# A minibinder against a bacterial integron cassette protein

The binder covers a surface of the integron cassette protein built from β-strands and adjoining loops, where exposed aromatic side chains lie among polar and charged ones.

Target sequence: MKSSKPGEATSVSVENITPFGIWLYVKDKEYFLNYKDYPYFKDQTLNAIQNVQLLHGFHLYWPELDVDLEIDNLENPEKYPLKYNKQ

Starting binder, 92 residues: NKHNHIITKEALLQAFQAILDDIEEKGSEARYVLILRTGLQDAIAKIKEVDPDDQAEYRKLGLEFFENPAVQEAARNTPYGAELQIILDRLQ

The two are predicted to dock like this:
């Protein structure tokens, strides 16, 4: 169920944290963010990883990690040429 | 189907690739690990060719990997079983 409010937690959640990455639910879709491509999540606390906001229906923000991602980046990584290479 | 979620093609590929990368990094030649390696390579290659909007097709190909009895046995006998189950739950 999608809230009309920006940042409503029911529209985004971290579903699983595994040794290889995180499973992220956004609206009606699920994504996997592997630690190789998203090293900012590796070795972080569960609380910090789980504390994610969906802003304006398209922008993902982790306030404790200061990580900013767009939903379109997750679906089209080649469309946004800046990649995280710190693995 | 326990999830009302749509697994994306990219999520499925990334999840399979993460396991394959770990297998290749560790370099195990254990029979069950090599079965997973071959199965993952084949599944990834097939799924890459599917239109990202064709959820039925890439999910079908993902499920075919798990339907292989050799893969099922390998999953039970390697450290990758739990991670593979998380992927399978998202395909069902």
């Amino acid at each position: 169920m999608k809230s009309s409010k920006p940042g409503e937690a029911t529209s985004v959640s971290v579903e699983n944290i595994t040794p290889f990455g995180i499973w992220l639910y956004v609206k009606d879709k699920e994504y996997f963010l592997n630690y190789k491509d998203y090293p900012y999540f590796k070795d972080q606390t569960l609380n910090a990883i789980q504390n994610v906001q969906l802003l304006h229906g398209f922008h993902l923000y982790w306030p404790e990690l200061d990580v900013d991602l767009e939903i379109d980046n997750l679906e089209n990584p080649e469309k946004y040429p800046l990649k995280y290479n710190k693995q | 189907n326990k999830h009302n979620h749509i697994i994306t093609k990219e999520a499925l590929l990334q999840a399979f690739q993460a396991i394959l990368d770990d297998i290749e990094e560790k370099g195990s030649e254990a029979r069950y690990v090599l079965i997973l390696r071959t199965g993952l390579q084949d599944a990834i290659a097939k799924i890459k060719e599917v239109d990202p909007d064709d959820q039925a097709e890439y999910r079908k190909l993902g499920l075919e990997f798990f339907e292989n009895p050799a893969v099922q046995e390998a999953a039970r006998n390697t450290p990758y079983g739990a991670e593979l189950q998380i992927i399978l739950d998202r395909l069902q």

All structures and shifts in binding described here are computed, and none has been checked by experiment.

The binder's N-terminal loop pairs with the target's backbone at Asp28 and Glu30, while helices 1 and 5 lie against the target's Phe20, Trp23 and Phe32. Each trial mutates the best design so far and is compared with it.

## The N-terminal loop and its neighboring helices

Introduced together in trial 1, histidine in place of Asn4 and glutamate in place of Ile6 are a predicted setback for binding. Position 4 merely trades a glancing contact with target Asp28 for one with Tyr25. Glu6 keeps the backbone pairing but loses isoleucine's packing against target Lys29. The binder shifts and its Thr8 loses contacts, suggesting a less well seated loop.

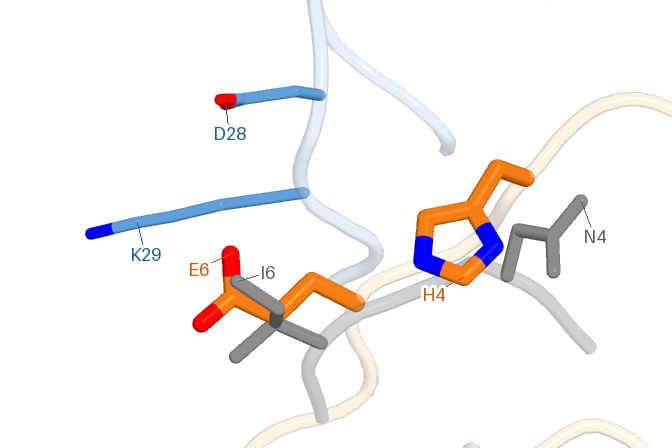
Glutamate at 6 and histidine at 4 near target Asp28 and Lys29, with old side chains gray, new ones orange and target residues blue. These views use one predicted model apiece and draw its polar contacts as dashes; the discussion ignores those that don't recur across predictions.

In trial 2, methionine in place of Ile6 and alanine in place of Arg90 produce weaker predicted binding. Met6 gives up the contacts with target Asp28 and Lys29. Ala90, in helix 5, is too short to replace arginine's hydrogen bond to target Asn16, salt bridge with Glu30 or packing on Trp23. Either loss could be responsible.

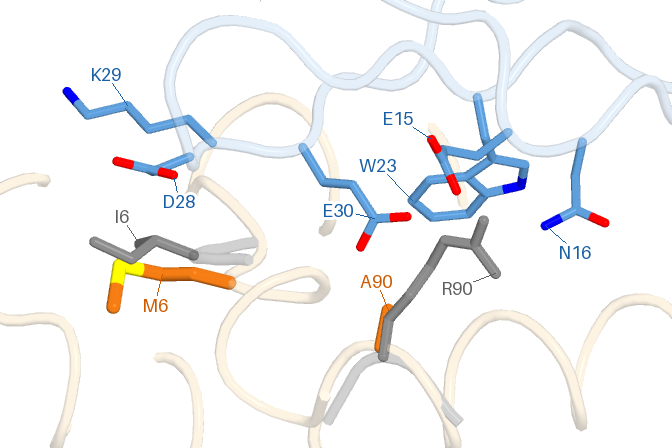
Methionine at 6 and alanine at 90, with target Asn16, Trp23, Lys29 and Glu30.

## The helices over the aromatic patch

In trial 3, tryptophan in place of Ala15 and threonine in place of Asp21 appear to compromise predicted binding severely. No reliable complex emerges. Ala15 fits against target Trp23 and Phe32, where a large ring probably lacks room, and neutral threonine cannot reproduce Asp21's salt bridge with target Lys36.

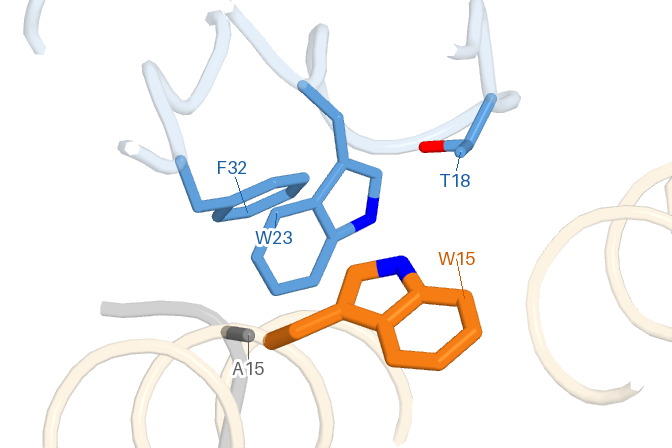
Tryptophan at 15, with target Thr18, Trp23 and Phe32.

Arginine in place of Tyr80 and glutamine in place of Arg90, in trial 4, probably leave the modelled binder holding the target less tightly. Tyr80's ring contact with target Phe20 disappears, as do Arg90's interactions, and neither replacement finds a lasting partner. The binder shifts, perhaps because helix 5 has lost support at both ends of its contact surface.

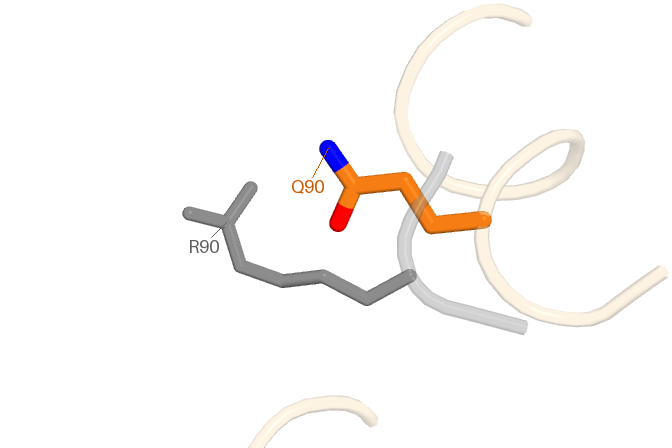
Glutamine at 90, with the old binder overlaid on the new pose and no target residue near enough to draw.

With methionine in place of Gln14 and arginine in place of Glu83, the trial 5 binder is predicted to fall far short of the best design so far. Its placement becomes uncertain. Methionine lacks the amide through which Gln14 hydrogen-bonds to target Asn34, and arginine reverses the charge where Glu83 hydrogen-bonds to target Thr18 and rests on Phe20.

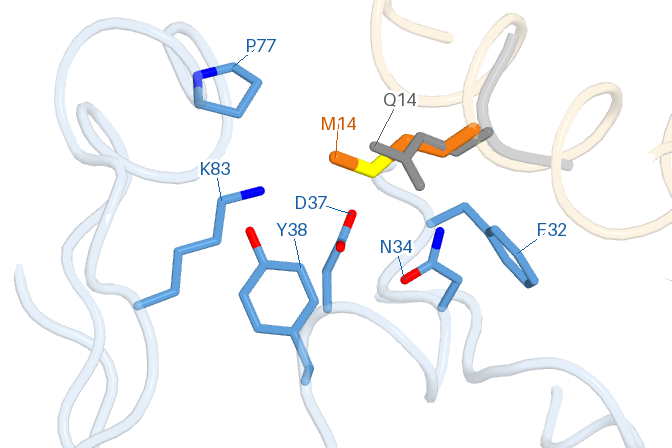
Methionine at 14, with target Phe32, Asn34, Asp37 and Tyr38.

Introduced in trial 6, isoleucine in place of Ala18 and leucine in place of Asp22 are a large predicted setback. Both original residues lie against target Phe20, and the mutant has no dependable docked structure. Greasy side chains often suit a phenyl ring, but these branched ones may crowd it.

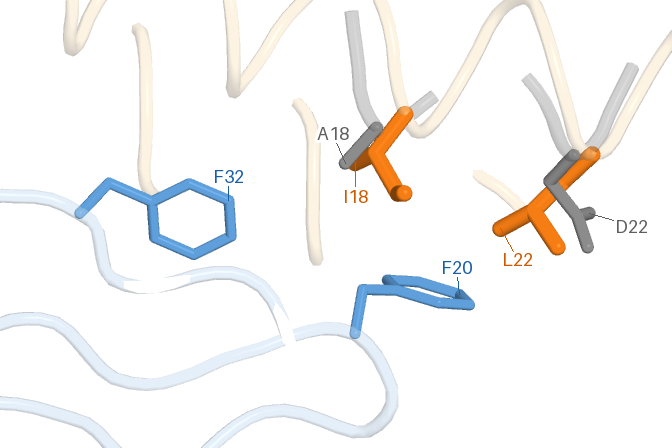
Isoleucine at 18 and leucine at 22, with target Phe20 and Phe32.

## The edge of the interface

In trial 7, arginine in place of Lys2 and glutamate in place of Ala30 produce tighter predicted binding, and both are carried forward. Lys2 has no stable target contact, whereas Arg2 just reaches target Glu15, an acid suited to its positive charge. The binder's position 30 stays off the interface. So small a change in contacts does not fully explain the gain.

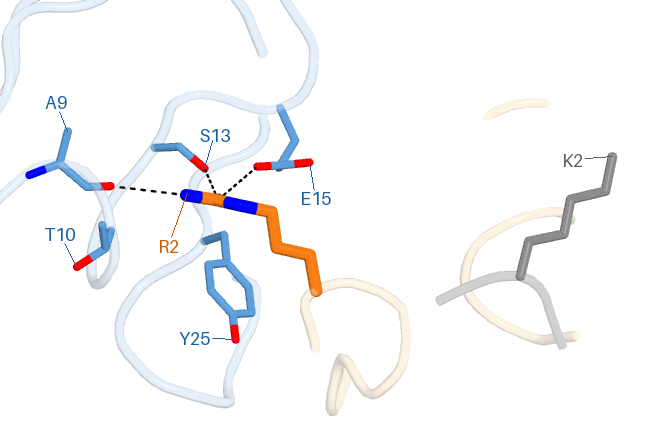
Arginine at 2, with target Ser13, Glu15 and Tyr25 and the old binder overlaid on the new pose.

## Helix 5 and the contacts around it

In trial 8, tyrosine in place of Glu83 and glutamine in place of Arg90 appear to compromise predicted binding. Tyr83 adds packing on target Pro19 but loses the hydrogen bond to Thr18. Gln90 still lies against target Trp23 and Glu30, without arginine's polar bonds. The added packing seemingly fails to make up the difference.

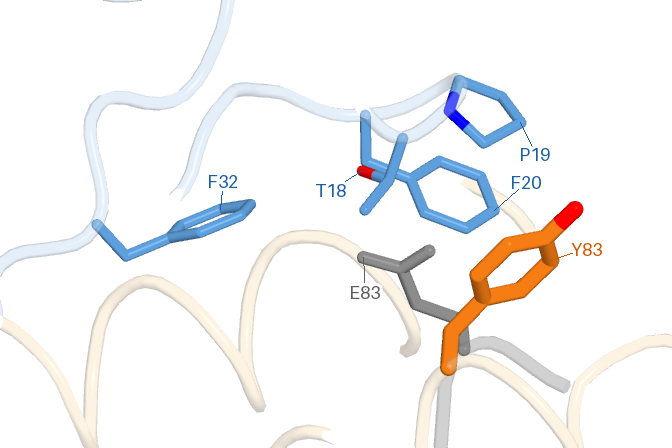
Tyrosine at 83, with target Thr18, Pro19 and Phe20.

Glutamate in place of Asp22 and isoleucine in place of Glu83, in trial 9, probably leave the modelled binder holding the target far less tightly. Glu22 still rests on target Phe20. Ile83 contacts target Thr18, Pro19 and Phe20 but cannot hydrogen-bond through its side chain. That loss is the clearest suspect, although the longer acid at 22 may contribute.

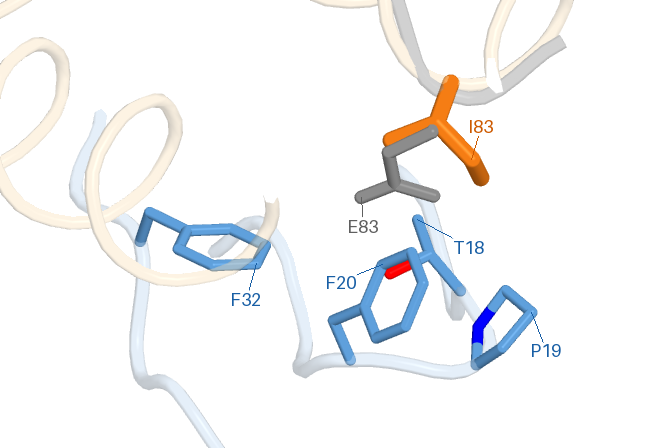
Isoleucine at 83, with target Thr18, Pro19 and Phe20.

With arginine in place of Ile6 and isoleucine in place of Glu83, the trial 10 binder is predicted to underperform the best design so far by a wide margin. Arg6 brings positive charge beside target Lys29, where isoleucine packed, and loses the backbone pairing with Asp28. Ile83 retains only target Phe20. Repulsion probably compounds the missing hydrogen bond to Thr18.

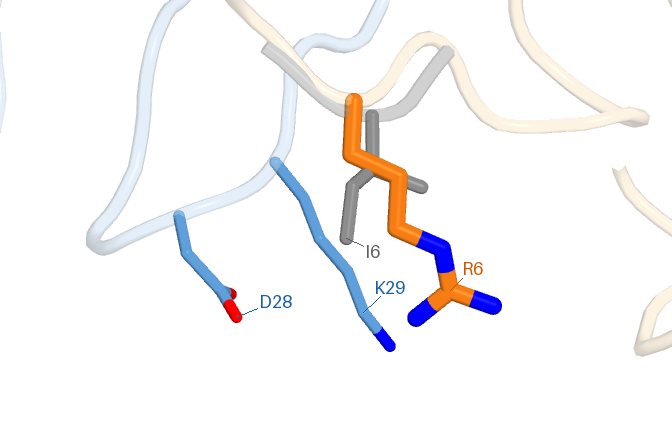
Arginine at 6, with target Asp28 and Lys29.

Introduced in trial 11, valine in place of Glu10 and valine in place of Arg90 are predicted to be roughly neutral, and are not kept. Val10 still contacts target Pro77 and removes a negative charge near Glu78. Val90 packs against target Trp23 and Glu30 without arginine's polar bonds. Either those bonds are dispensable or the eased repulsion offsets their loss.

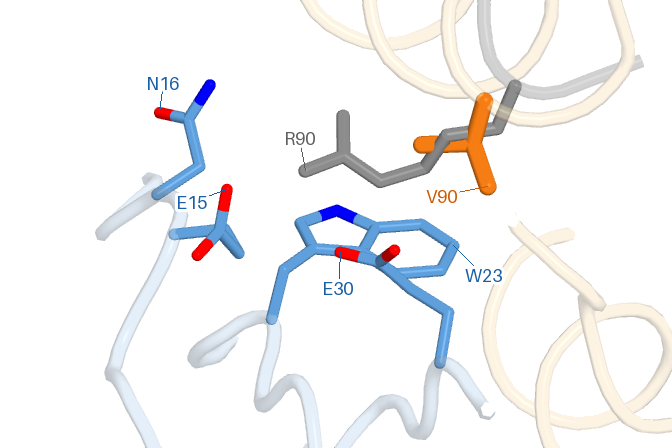
Valine at 90, with target Asn16, Trp23 and Glu30.

In trial 12, leucine in place of Tyr80 and leucine in place of Glu83 produce weaker predicted binding. Leu80 no longer holds against target Phe20, and Leu83 exchanges target Thr18 for Pro19 while staying on Phe20. Plain hydrocarbon seems a poor substitute for this pairing of an aromatic ring and a hydrogen-bond acceptor.

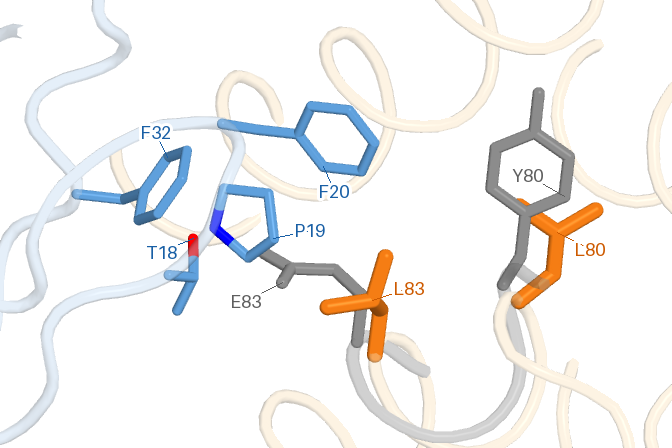
Leucines at 80 and 83, with target Thr18, Pro19 and Phe20.

## The N-terminus and the target's Glu15, Tyr25 and Glu30

In trial 13, valine in place of His5 and tryptophan in place of Arg90 appear to compromise predicted binding. Val5 packs on target Tyr25 and Glu30, losing histidine's hydrogen bond to Glu30 and contact with Glu15. Trp90 covers target Glu15, Trp23 and Glu30. Covering these acids with neither polar partner left may be costly.

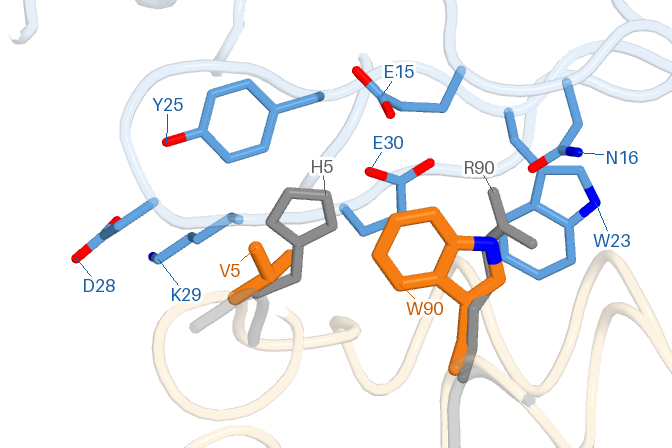
Tryptophan at 90 and valine at 5, with target Glu15, Trp23, Tyr25 and Glu30.

Alanine in place of His5 and lysine in place of Arg59, in trial 14, probably leave the modelled binder holding the target more tightly, and both are retained. Like valine, Ala5 packs on target Tyr25 and Glu30 without histidine's hydrogen bond, which therefore seems unnecessary. Position 59, in helix 3, has no persistent target contact. A small residue may fit the loop better, but no new contact explains the gain.

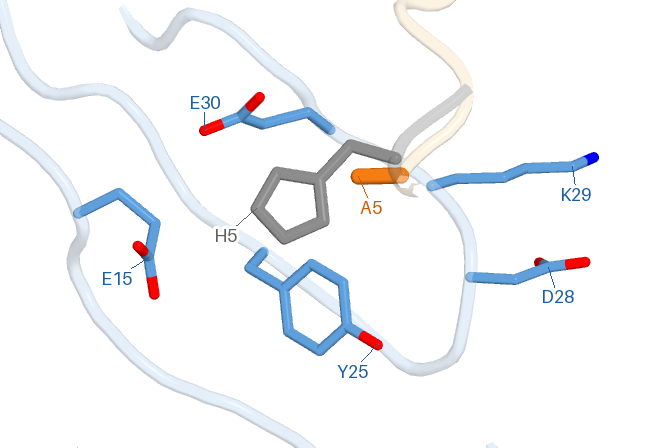
Alanine at 5, with target Glu15, Tyr25 and Glu30.

With arginine in place of Ala5 and glutamate in place of Asp22, the trial 15 binder is predicted to underperform the best design so far. Arg5 adds salt bridges with target Glu15 and Glu30, and Glu22 keeps the contact with target Phe20. The contacts do not explain the decline, and either longer side chain could be the cause.

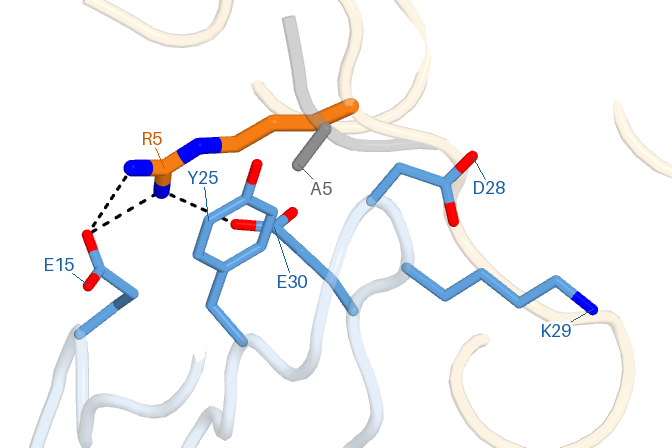
Arginine at 5, with target Glu15, Tyr25 and Glu30.

Introduced in trial 16, arginine in place of Asn1 and histidine in place of Ala5 are a predicted setback. Arg1 loses asparagine's faint contacts with target Glu15, Asn16 and Glu30. His5 packs as alanine does, without recovering its hydrogen bond. This fits a preference for a small residue at 5, though it does not isolate one.

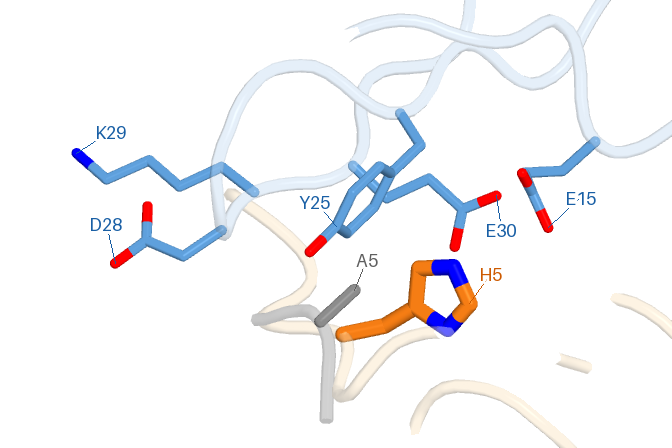
Histidine at 5, with target Glu15, Tyr25 and Glu30.

In trial 17, serine in place of Asn1 and glycine in place of Asn4 produce tighter predicted binding, and both are kept. Ser1 only grazes target Glu15 and Glu30, and Gly4 grazes Asp28. The binder's Arg2, however, now forms a salt bridge with target Glu15, hydrogen-bonds to Ser13 and packs on Tyr25. Smaller neighbors and glycine's backbone freedom may let it settle there.

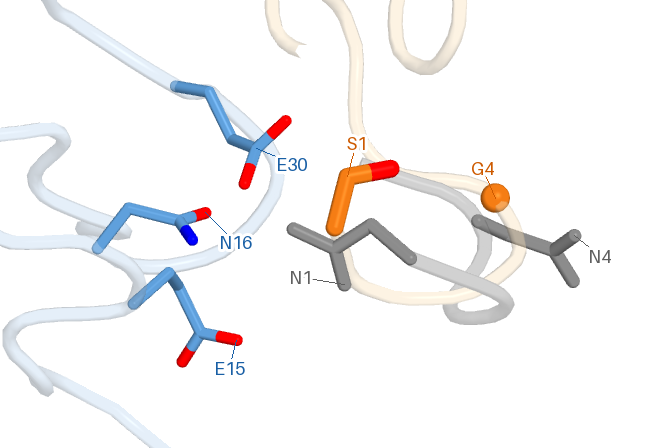
Serine at 1 and glycine at 4, with target Glu15, Asn16 and Glu30.

## The binder's outlying loops

In trial 18, lysine in place of Glu29 and aspartate in place of Asn68 appear to compromise predicted binding severely. Neither original residue has a lasting target contact, and only Asp68 gains any, brushing target Lys83 and Tyr84. The binder shifts, parting its Arg2 from target Ser13 and breaking its Thr8's backbone pairing with target Glu30. Local contacts do not explain this movement.

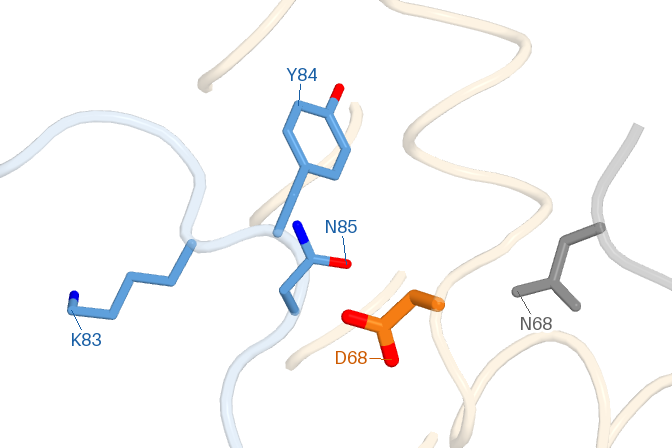
Aspartate at 68, with target Lys83, Tyr84 and Asn85 and the old binder overlaid on the new pose.

## What the target wants from a binder

The best design overall comes from trial 17. It differs from the start by Ser1, Arg2, Gly4, Ala5, Glu30 and Lys59, has a confidently modelled interface, and is predicted to bind far better.

Final binder: SRHGAIITKEALLQAFQAILDDIEEKGSEERYVLILRTGLQDAIAKIKEVDPDDQAEYKKLGLEFFENPAVQEAARNTPYGAELQIILDRLQ

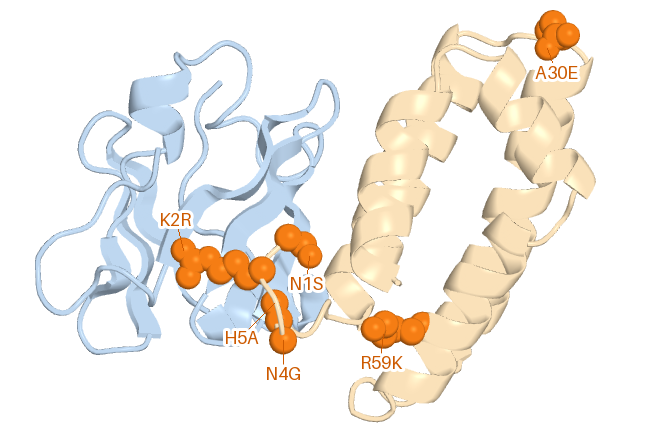
The final complex, with the target pale blue, the binder pale orange and side chains that differ from the start as orange spheres.

Every trial pairs mutations, so preferences at single positions are inferences. The predictions favor an N-terminal loop with small residues at 1, 4 and 5 and an arginine at 2 reaching target Ser13, Glu15 and Tyr25. The binder's Ile6 and Thr8 should keep their backbone pairing with the target strand and their packing on its Lys29.

In helix 1, the predictions favor alanines at 15 and 18 against the target's aromatic rings, Gln14 facing target Asn34, Asp21 facing target Lys36, and the short Asp22 on target Phe20. In helix 5, they favor aromatic Tyr80 on target Phe20 and Glu83 hydrogen-bonded to target Thr18, since every trial that replaces either fares worse. Arg90 suits target Trp23 and Glu30, although valine is tolerated there alongside Val10.

The predictions argue against bulk at 15 and 18, charge at 6, hydrophobic replacements at 83, and charge changes made together at 29 and 68.